# Redesigning a nanobody against a DUF4325 domain

The surface covered by this nanobody lay on a DUF4325 domain-containing protein from Chloroflexota. It comprised several helical segments and a short strand, with hydrophobic side chains bordered by charged ones.

Target sequence: MNRIQLAEQIGKYCVTVQDGQRVYAQIYPLLKAAQPVQLDFAGVQVVASPFLNVAVGRLLRDFDSETLNKLLKFENLAVGFKPILRRVIENAKRYYADPKYREAVEAVITKREEDFDAD

Starting nanobody: QVQLQESGGGLVQPGGSLRLSCAASGSISSFEDVGWYRQDPGKGRELVALITSGGSTDYAGSVKGRFTISRDNAKNTVYLEMSSLKPEDTAVYYCNANGLRTKVFDEDFWGQGTQVTVSS

This is the structural model for those sequences.
């Protein structure tokens, strides 16, 4: 059993994209090898969508809901953070399952990059 | 296919009380989290109250102490007792249920919404 103790690896605040990328990189190969993974939120005081979008939402690019339900478990997630997780999953499903939505989002990202470069 | 049906909305004066009900066509004991969200026109849905299968609850800060969520598994119903209602509580209220603990990545279920209007 692959148990990821987030408070020990990340700390009390699971909020940044960078920390999300660290967790994603750790669990993705385990999930691809069909190994069960537990994300353990014991000791985590704050969870935010930038972290969850990368650590969890991005998995929906390559894994379907049935596979993730079987392999990826969430332990000790405080009740107040469950709606954030639900919204992240809903948004990721829409993003990866809807080519029109995905094209629209990618066009906005490209526009921002051009605007930043112009400065 | 689970269906959620809200009732109990309406027009009430400031300081008044309402009880919203959400009846499920299937057993609500099958759902991990059941809750109430509300939405003003042009805004996203905001969490109002959530209750887990284990009975743990969470409330938006703006409603703490005024609203109480409960679930009655025998009646397949979730309730939101609203008291000390304010004009800013005016919104469409939606019941939400998400799947079993083992189906975290499955779609949520939503009711059709019920209007709550607080005005004199």
């Amino acid at each position: 059993m692959n148990r990821i103790q987030l408070a020990e690896q990340i700390g009390k605040y699971c909020v940044t994209v960078q920390d999300g990328q660290r967790v994603y990189a750790q669990i993705y190969p385990l999930l691809k090898a069909a190994q069960p993974v537990q994300l353990d939120f014991a000791g985590v005081q704050v969870v935010a969508s930038p972290f969850l979008n990368v650590a969890v939402g991005r998995l929906l690019r390559d894994f379907d809901s049935e596979t993730l339900n079987k392999l990826l478990k969430f332990e000790n997630l405080a009740v107040g953070f469950k709606p954030i997780l639900r919204r992240v999953i809903e948004n990721a499903k829409r993003y990866y399952a809807d080519p029109k939505y995905r094209e629209a989002v990618e066009a906005v990202i490209t526009k921002r990059e051009e605007d930043f470069d112009a400065d | 296919q689970v269906q959620l049906q809200e009732s109990g909305g309406g027009l009430v004066q400031p300081g008044g009380s309402l009880r919203l009900s959400c009846a499920a066509s299937g057993s609500i004991s099958s759902f991990e989290d059941v809750g109430w969200y509300r939405q003003d026109p042009g805004k996203g849905r905001e969490l109002v109250a959530l209750i887990t299968s284990g009975g743990s609850t969470d409330y938006a800060g703006s409603v703490k102490g005024r609203f109480t969520i409960s679930r009655d598994n025998a009646k397949n119903t979730v309730y939101l007792e609203m008291s000390s209602l304010k004009p800013e509580d005016t919104a469409v209220y939606y019941c939400n249920a998400n799947g079993l603990r083992t189906k975290v990545f499955d779609e949520d279920f939503w009711g059709q919404g019920t209007q709550v209007t607080v005005s004199s």

Residues are numbered sequentially along each chain, without an antibody numbering scheme. All structures and binding outcomes were computer predictions, not measurements. Each round made replacements in the template, the best nanobody so far, and was judged against it.

## Round 1

Thr102→Leu and Phe105→Arg altered CDR3. Thr102 had grazed target Asn69 and Lys73, while Phe105 sat among target Val56, Leu60, Leu68, Leu72, Phe74 and Ile89. The pair greatly weakened predicted affinity and was discarded. No reliable complex emerged. Burying a charge in that hydrophobic pocket was a plausible cause, though neither replacement was tested alone.

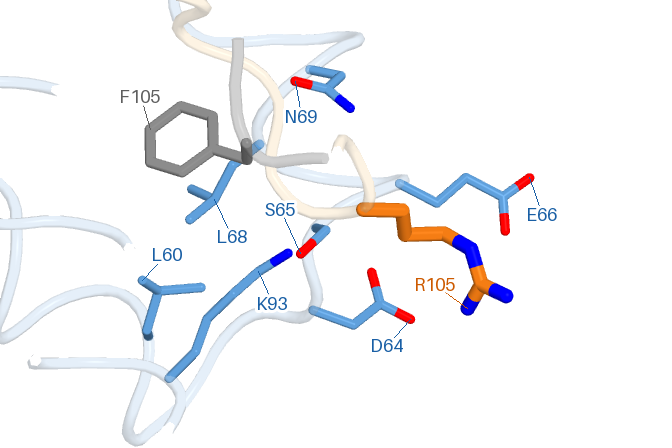
Phe105→Arg laid onto the template's pose near target Leu60, Leu68 and Asn69, with the old side chain gray, the new one orange and target residues blue. The close-ups each come from a single predicted structure, whose polar contacts are dashed; a bond that most other predictions lack is treated as absent in the text.

## Round 2

Phe105→Trp enlarged the ring in that pocket. Engagement was predicted to be enhanced, and this design became the template. Tryptophan kept the same neighbors and the backbone hydrogen bonds to target Ser65, Asn69 and Lys93, perhaps filling the space more fully.

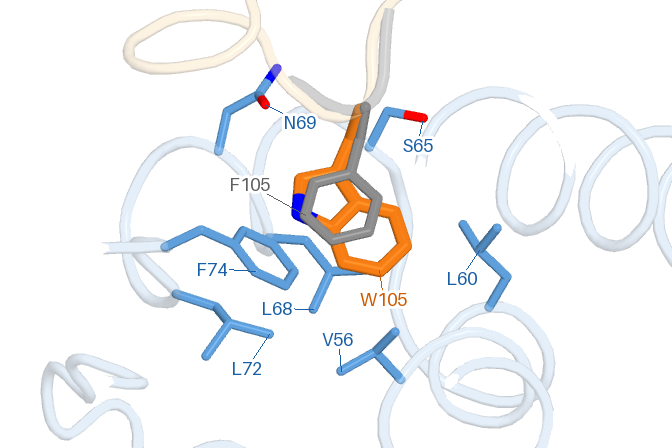
Phe105→Trp among target Val56, Leu60, Leu68, Leu72 and Phe74.

## Round 3

Lys103→Arg changed a CDR3 residue that had only brushed target Asn69. Modelled binding moved downward, so the template stood. Arginine lay against Asn69 and formed a salt bridge with target Glu66, gains that left the decline unexplained.

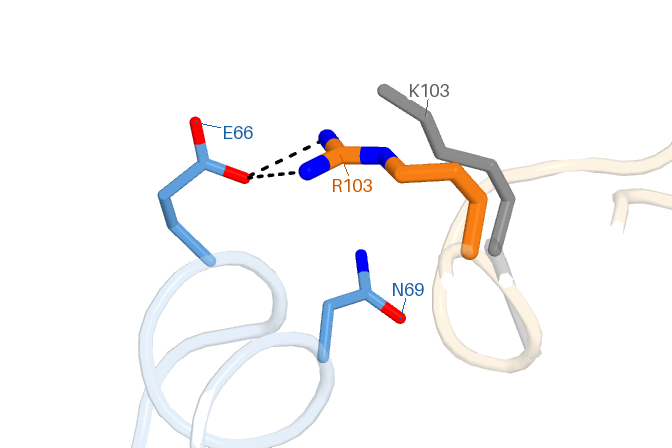
Lys103→Arg beside target Glu66 and Asn69.

## Round 4

Leu100→Met, at a CDR3 position without steady target contact, was combined with Lys103→Arg. Together they were predicted to favor complex formation, and both were carried forward. Met100 reached target Lys82 and Leu85, and Arg103 again paired with Glu66, although binder Glu32 lost its salt bridge to Lys82. Comparison with round 3 suggested that the flexible methionine supplied the gain in this background.

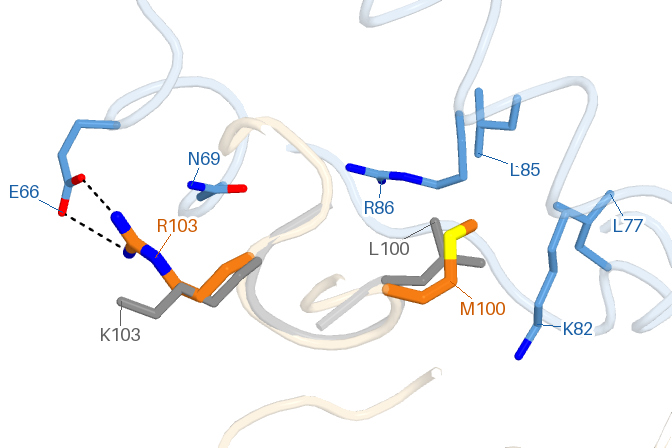
Leu100→Met and Lys103→Arg with target Glu66, Asn69, Lys82 and Leu85.

## Round 5

Asn98→Tyr replaced a CDR3 residue resting against target Arg86. Predicted affinity fell sharply, and the change was dropped. Tyrosine still met Arg86, but binder Arg103 lost both its contacts, suggesting that the bulky ring disturbed the loop.

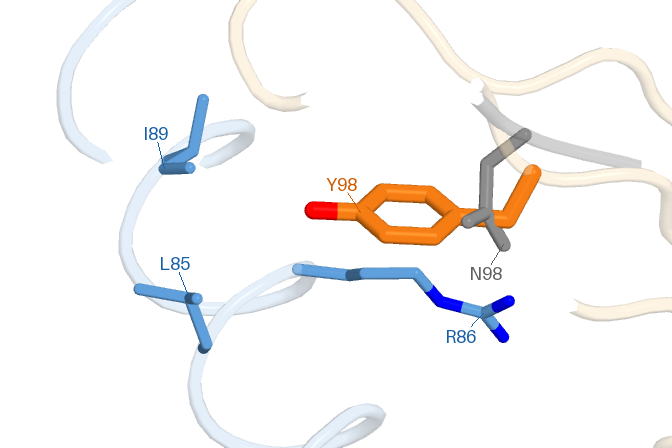
Asn98→Tyr near target Leu85, Arg86 and Ile89.

## Round 6

Thr52→Ser removed a methyl group from a CDR2 residue lightly touching target Val79 and Lys82. Engagement was expected to be impaired, so threonine stayed. Serine retained only the Lys82 contact, implying that the methyl had been useful against hydrophobic Val79.

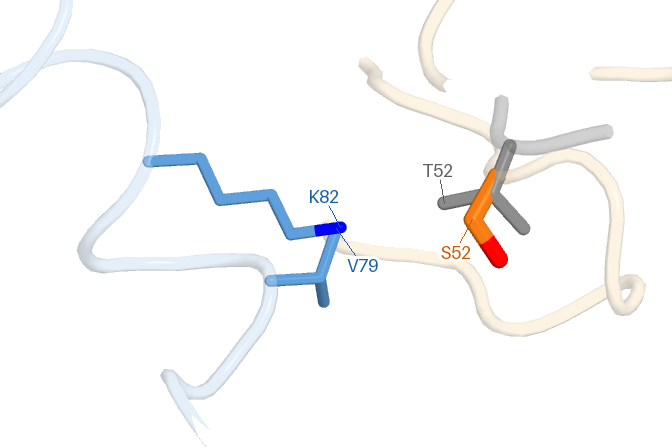
Thr52→Ser beside target Val79 and Lys82.

## Round 7

Gly99→Asn, Thr102→Val, Val104→Ala and Trp105→Phe reshaped CDR3. Gly99 had lacked steady contact, Thr102 had grazed target Asn69, and Trp105 had filled the pocket. Val104 had touched target Phe74 and made backbone hydrogen bonds to Asn69 and Arg86.

Computed binding moved upward, and all four entered the template. Positions 104 and 105 kept their contacts, Asn99 gained none, and Val102 also brushed target Lys73. Elsewhere, binder Glu107 gained a salt bridge to target Lys93, and binder Asp33 settled against target Lys82. The loop may have seated better, but no single replacement could be credited.

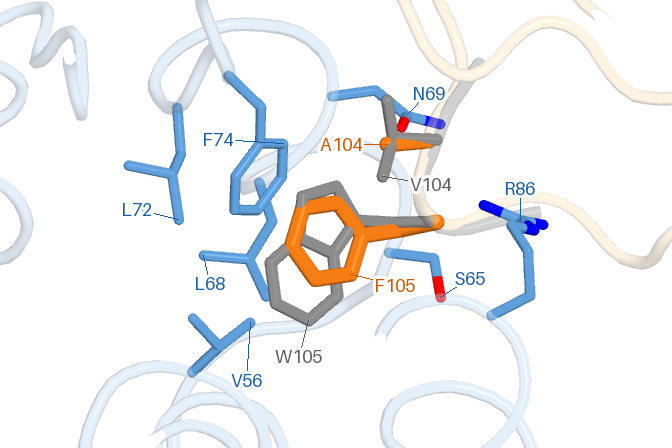
Trp105→Phe and Val104→Ala with target Leu68, Asn69, Phe74 and Arg86.

## Round 8

Leu50→Val and Asp58→Asn in CDR2 accompanied Asn98→Lys and Arg103→Gln. Leu50 and Asp58 had covered target Val79, Gly80 and Pro83, Asn98 had met Arg86, and Arg103 had paired with Glu66. The set appeared in the model to strongly disfavor complex formation and was rejected. No dependable pose remained, although placing lysine beside the target's positive Arg86 was one possible liability.

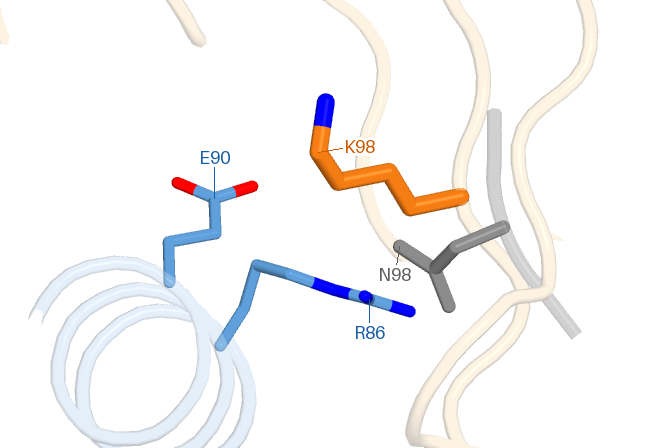
Asn98→Lys near target Arg86 and Glu90.

## Round 9

Phe105→Ser and Asp108→Trp replaced the pocket's occupant and a CDR3 salt-bridge partner of target Arg86. Predicted affinity weakened greatly, and neither was kept. The model could not place the binder with confidence, possibly because serine left the pocket empty while tryptophan removed a complementary charge.

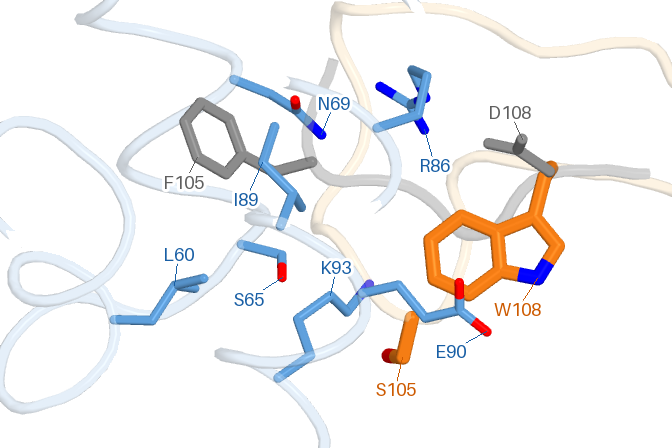
Phe105→Ser and Asp108→Trp laid onto the template's pose near target Leu60, Arg86 and Ile89.

## Round 10

Asp33→Leu and Val34→Ile altered CDR1, where Asp33 had formed a salt bridge with target Lys82 and Val34 had no steady contact. Engagement was predicted to be severely impaired, so the template stood. The binder shifted, with Leu33 only grazing target Arg86 and Ile34 still out of contact. Losing the charge pair probably contributed.

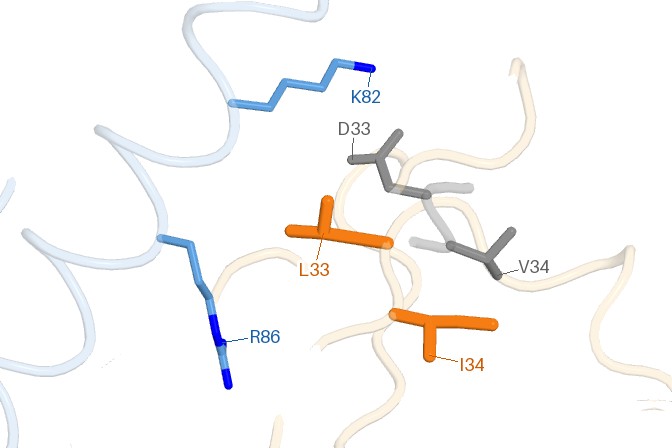
Asp33→Leu and Val34→Ile with target Lys82 and Arg86.

## Round 11

Arg101→Pro, Val102→Thr, Arg103→Gln and Asp106→His came together in CDR3. The first two residues had touched the target only lightly. Arg103 had paired with target Glu66, and Asp106 had hydrogen-bonded to target Asn69 and, through the backbone, Arg86.

Modelled binding declined, and the set was dropped. Gln103 hydrogen-bonded to Asn69, but His106 made only glancing contacts, and binder Asn98 and Ala104 lost their links to Arg86. These losses apparently outweighed new contacts from binder Tyr37 and Met100.

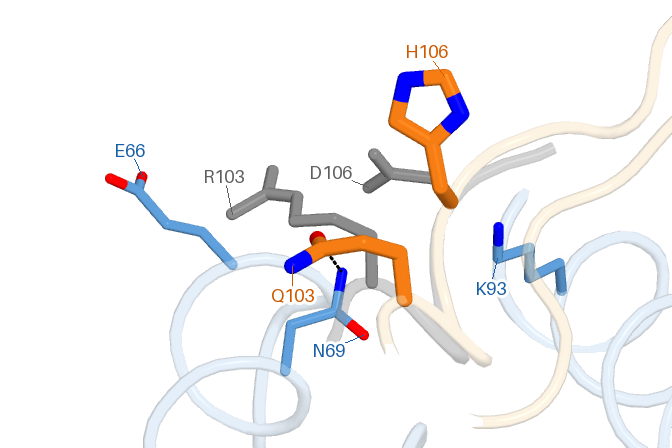
Asp106→His and Arg103→Gln near target Glu66, Asn69 and Lys93.

## Round 12

Ser56→Trp and Asp58→Gln changed CDR2, where Ser56 had skimmed target Val79 and Asp58 had lain against Val79 and Gly80. Complex formation was predicted to be strongly disfavored, and both were discarded. Trp56 found no steady partner, while Gln58 hydrogen-bonded to the Gly80 backbone. Binder Arg101 gained target Phe74 and Glu75, but Leu50 lost target Pro83, and Asn98 and Ala104 lost target Arg86, suggesting poorer seating overall.

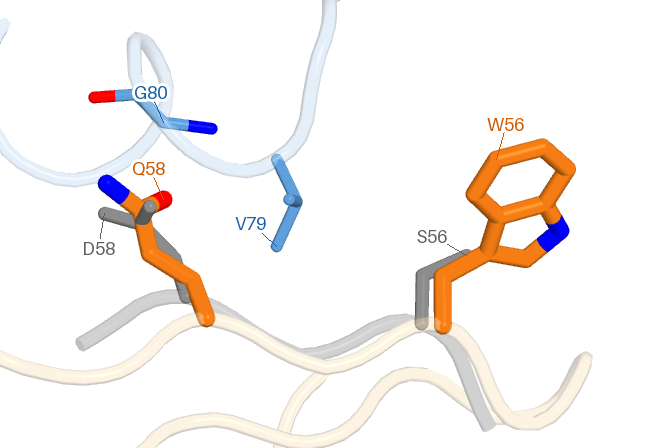
Asp58→Gln and Ser56→Trp beside target Val79 and Gly80.

## Round 13

Glu32→Asp shortened a CDR1 salt-bridge partner of target Lys82, and Asp106→Val replaced the residue bonded to target Asn69 and Arg86. Predicted affinity dropped steeply, leaving the template unchanged. Asp32 kept its bridge, but Val106 merely leaned on Asn69. Binder Arg101 again engaged target Glu75, while Asn98 and Ala104 lost target Arg86 and Glu107 lost target Lys93. A weakened polar network was the likely cost.

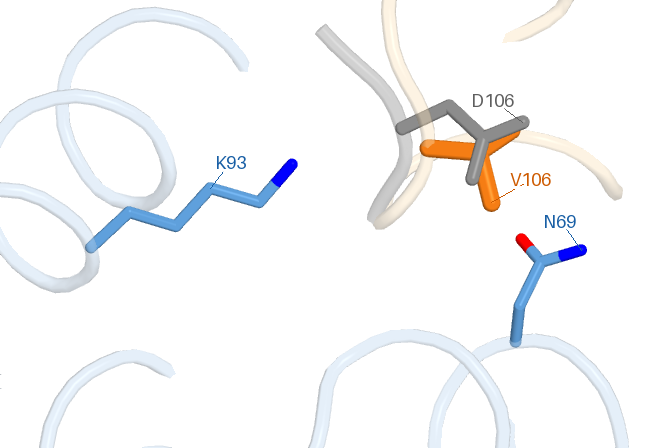
Asp106→Val near target Asn69 and Lys93.

## Round 14

Thr52→Asn, Asp58→Glu, Val102→Leu and Asp106→Met spanned two loops. Thr52 and Asp58 had covered target Val79, Val102 had grazed Asn69 and Lys73, and Asp106 had bonded to Asn69 and Arg86. Engagement was expected to be greatly impaired, and none was retained.

Contact with Val79 dwindled, and Met106 lay against Asn69 without hydrogen bonding. Binder Ala104 and Phe105 each lost a backbone bond, which new bonds from binder Arg101 and Leu102 to the target's strand region seemingly could not offset.

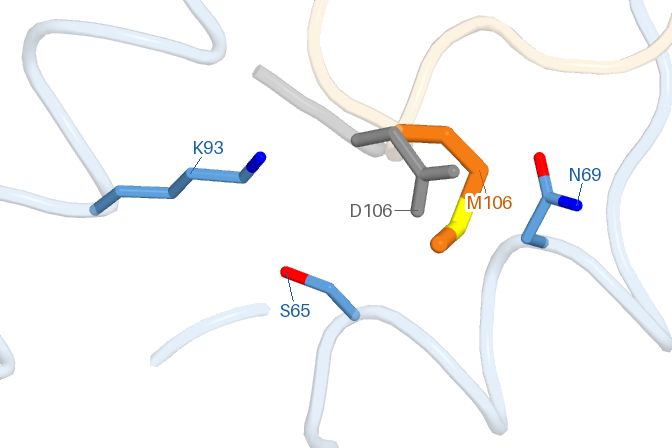
Asp106→Met near target Ser65, Asn69 and Lys93.

## Round 15

Asn98→Glu and Ala104→Trp enlarged residues that had rested against target Arg86 and Phe74, respectively. Computed binding moved far downward, and the pair was rejected. No credible pose was obtained. Tryptophan may have crowded a closely fitted stretch of loop, but glutamate's part could not be separated.

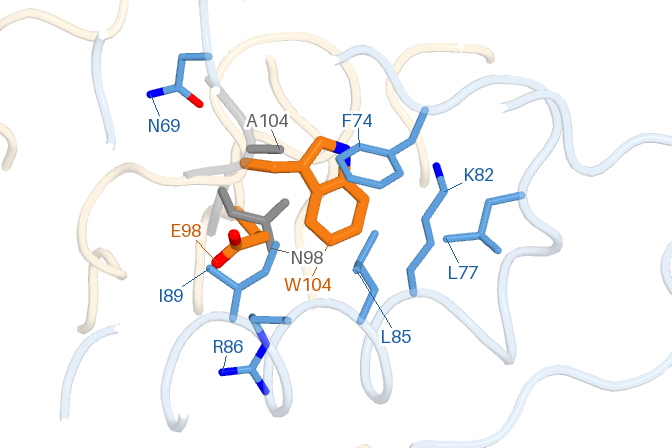
Ala104→Trp and Asn98→Glu with target Asn69, Phe74 and Arg86.

## Round 16

Met100→Leu, Val102→Thr, Arg103→Gly and Ala104→Val revised CDR3. In order, the old residues had contacted target Lys82 and Leu85, Asn69 and Lys73, Glu66 and Asn69, and Asn69, Phe74 and Arg86. The combination was predicted to strongly disfavor complex formation and was set aside. Val104 preserved its contacts, Leu100 traded Leu85 for Arg86, and Gly103 lost the Glu66 bridge. Glycine may also have loosened the loop.

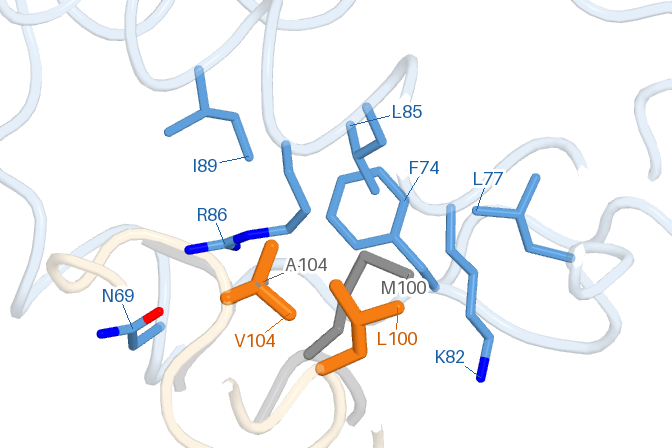
Ala104→Val and Met100→Leu with target Phe74, Lys82, Leu85 and Arg86.

## Round 17

Asn98→Tyr, beside target Arg86, was tried in the newer template. It weakened predicted affinity, less severely than in round 5, and was dropped. Tyrosine kept the Arg86 contact, so the contacts alone did not explain the loss.

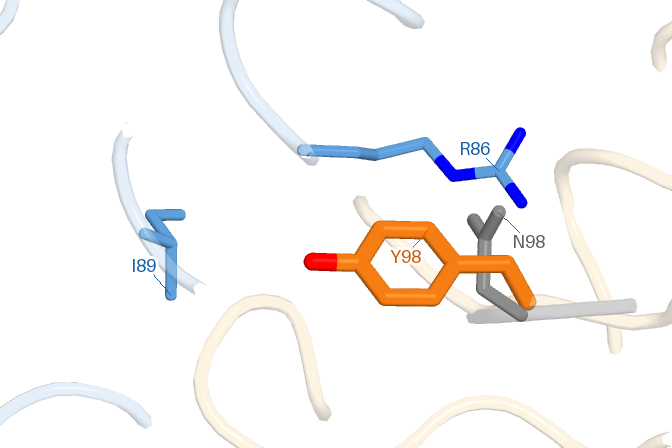
Asn98→Tyr beside target Arg86 and Ile89.

## Round 18

Met100→Leu alone replaced the residue lying against target Lys82 and Leu85. Engagement was predicted to be roughly preserved, and the template kept methionine. Leucine now reached both partners, suggesting that methionine's advantage in round 4 had depended on the surrounding loop.

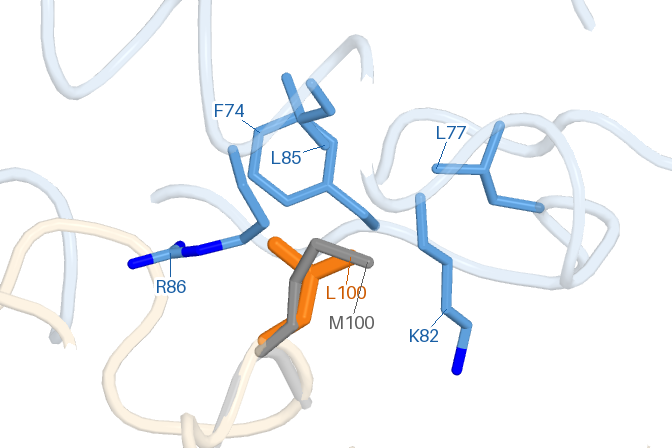
Met100→Leu near target Lys82, Leu85 and Arg86.

## Round 19

Thr57→Ser trimmed a CDR2 residue that only brushed target Val79. Modelled binding moved appreciably neither up nor down, so threonine stayed. Serine made the same faint contact, consistent with a peripheral position.

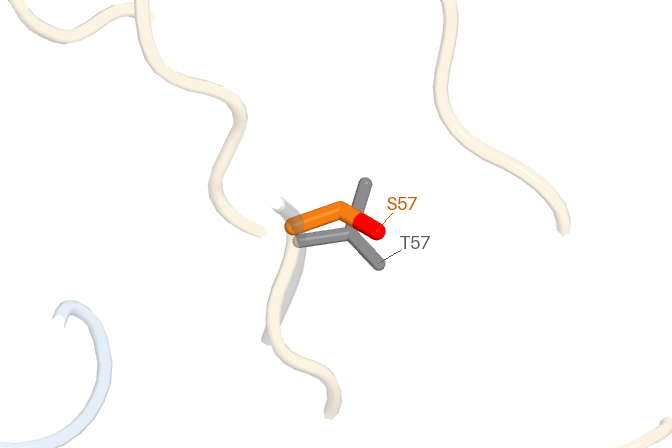
Thr57→Ser, with no target residue close enough to be drawn.

## What the target wants from a binder

The best design came from round 7. It differed from the start by Gly99→Asn, Leu100→Met, Thr102→Val, Lys103→Arg and Val104→Ala, and was predicted to bind far better, with a confidently modelled interface.

Final nanobody: QVQLQESGGGLVQPGGSLRLSCAASGSISSFEDVGWYRQDPGKGRELVALITSGGSTDYAGSVKGRFTISRDNAKNTVYLEMSSLKPEDTAVYYCNANNMRVRAFDEDFWGQGTQVTVSS

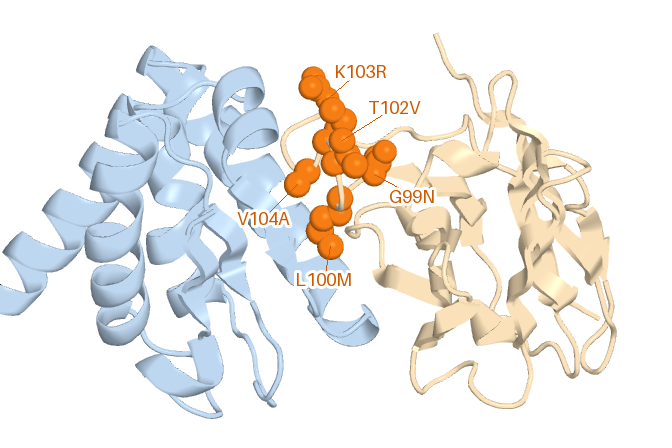
The whole final complex, with the target pale blue, the binder pale orange and side chains differing from the start as orange spheres.

The predictions favored an aromatic residue, phenylalanine or tryptophan, at binder position 105 in the target's hydrophobic pocket. Around it they favored alanine or valine at 104 and aspartate at 106, which held hydrogen bonds to target Asn69 and Arg86. Methionine or leucine at 100 suited target Lys82 and Leu85, while binder Leu50, Thr52 and Asp58 covered the patch around target Val79.

The preferred design also matched the target's charges: binder Glu32 and Asp33 faced Lys82, Asp108 faced Arg86, and Glu107 faced Lys93. Binder Arg103 paired with target Glu66, though it was unfavorable when introduced alone.

The clearest replacements to avoid were tyrosine at 98 and serine at 52, each tested singly. Combinations that put a polar residue at 105, bulk at 104, or removed aspartate from 33, 58, 106 or 108 were also predicted to bind worse. Extra contacts along the target's strand did not rescue designs that loosened their hold on target Asn69 or Arg86.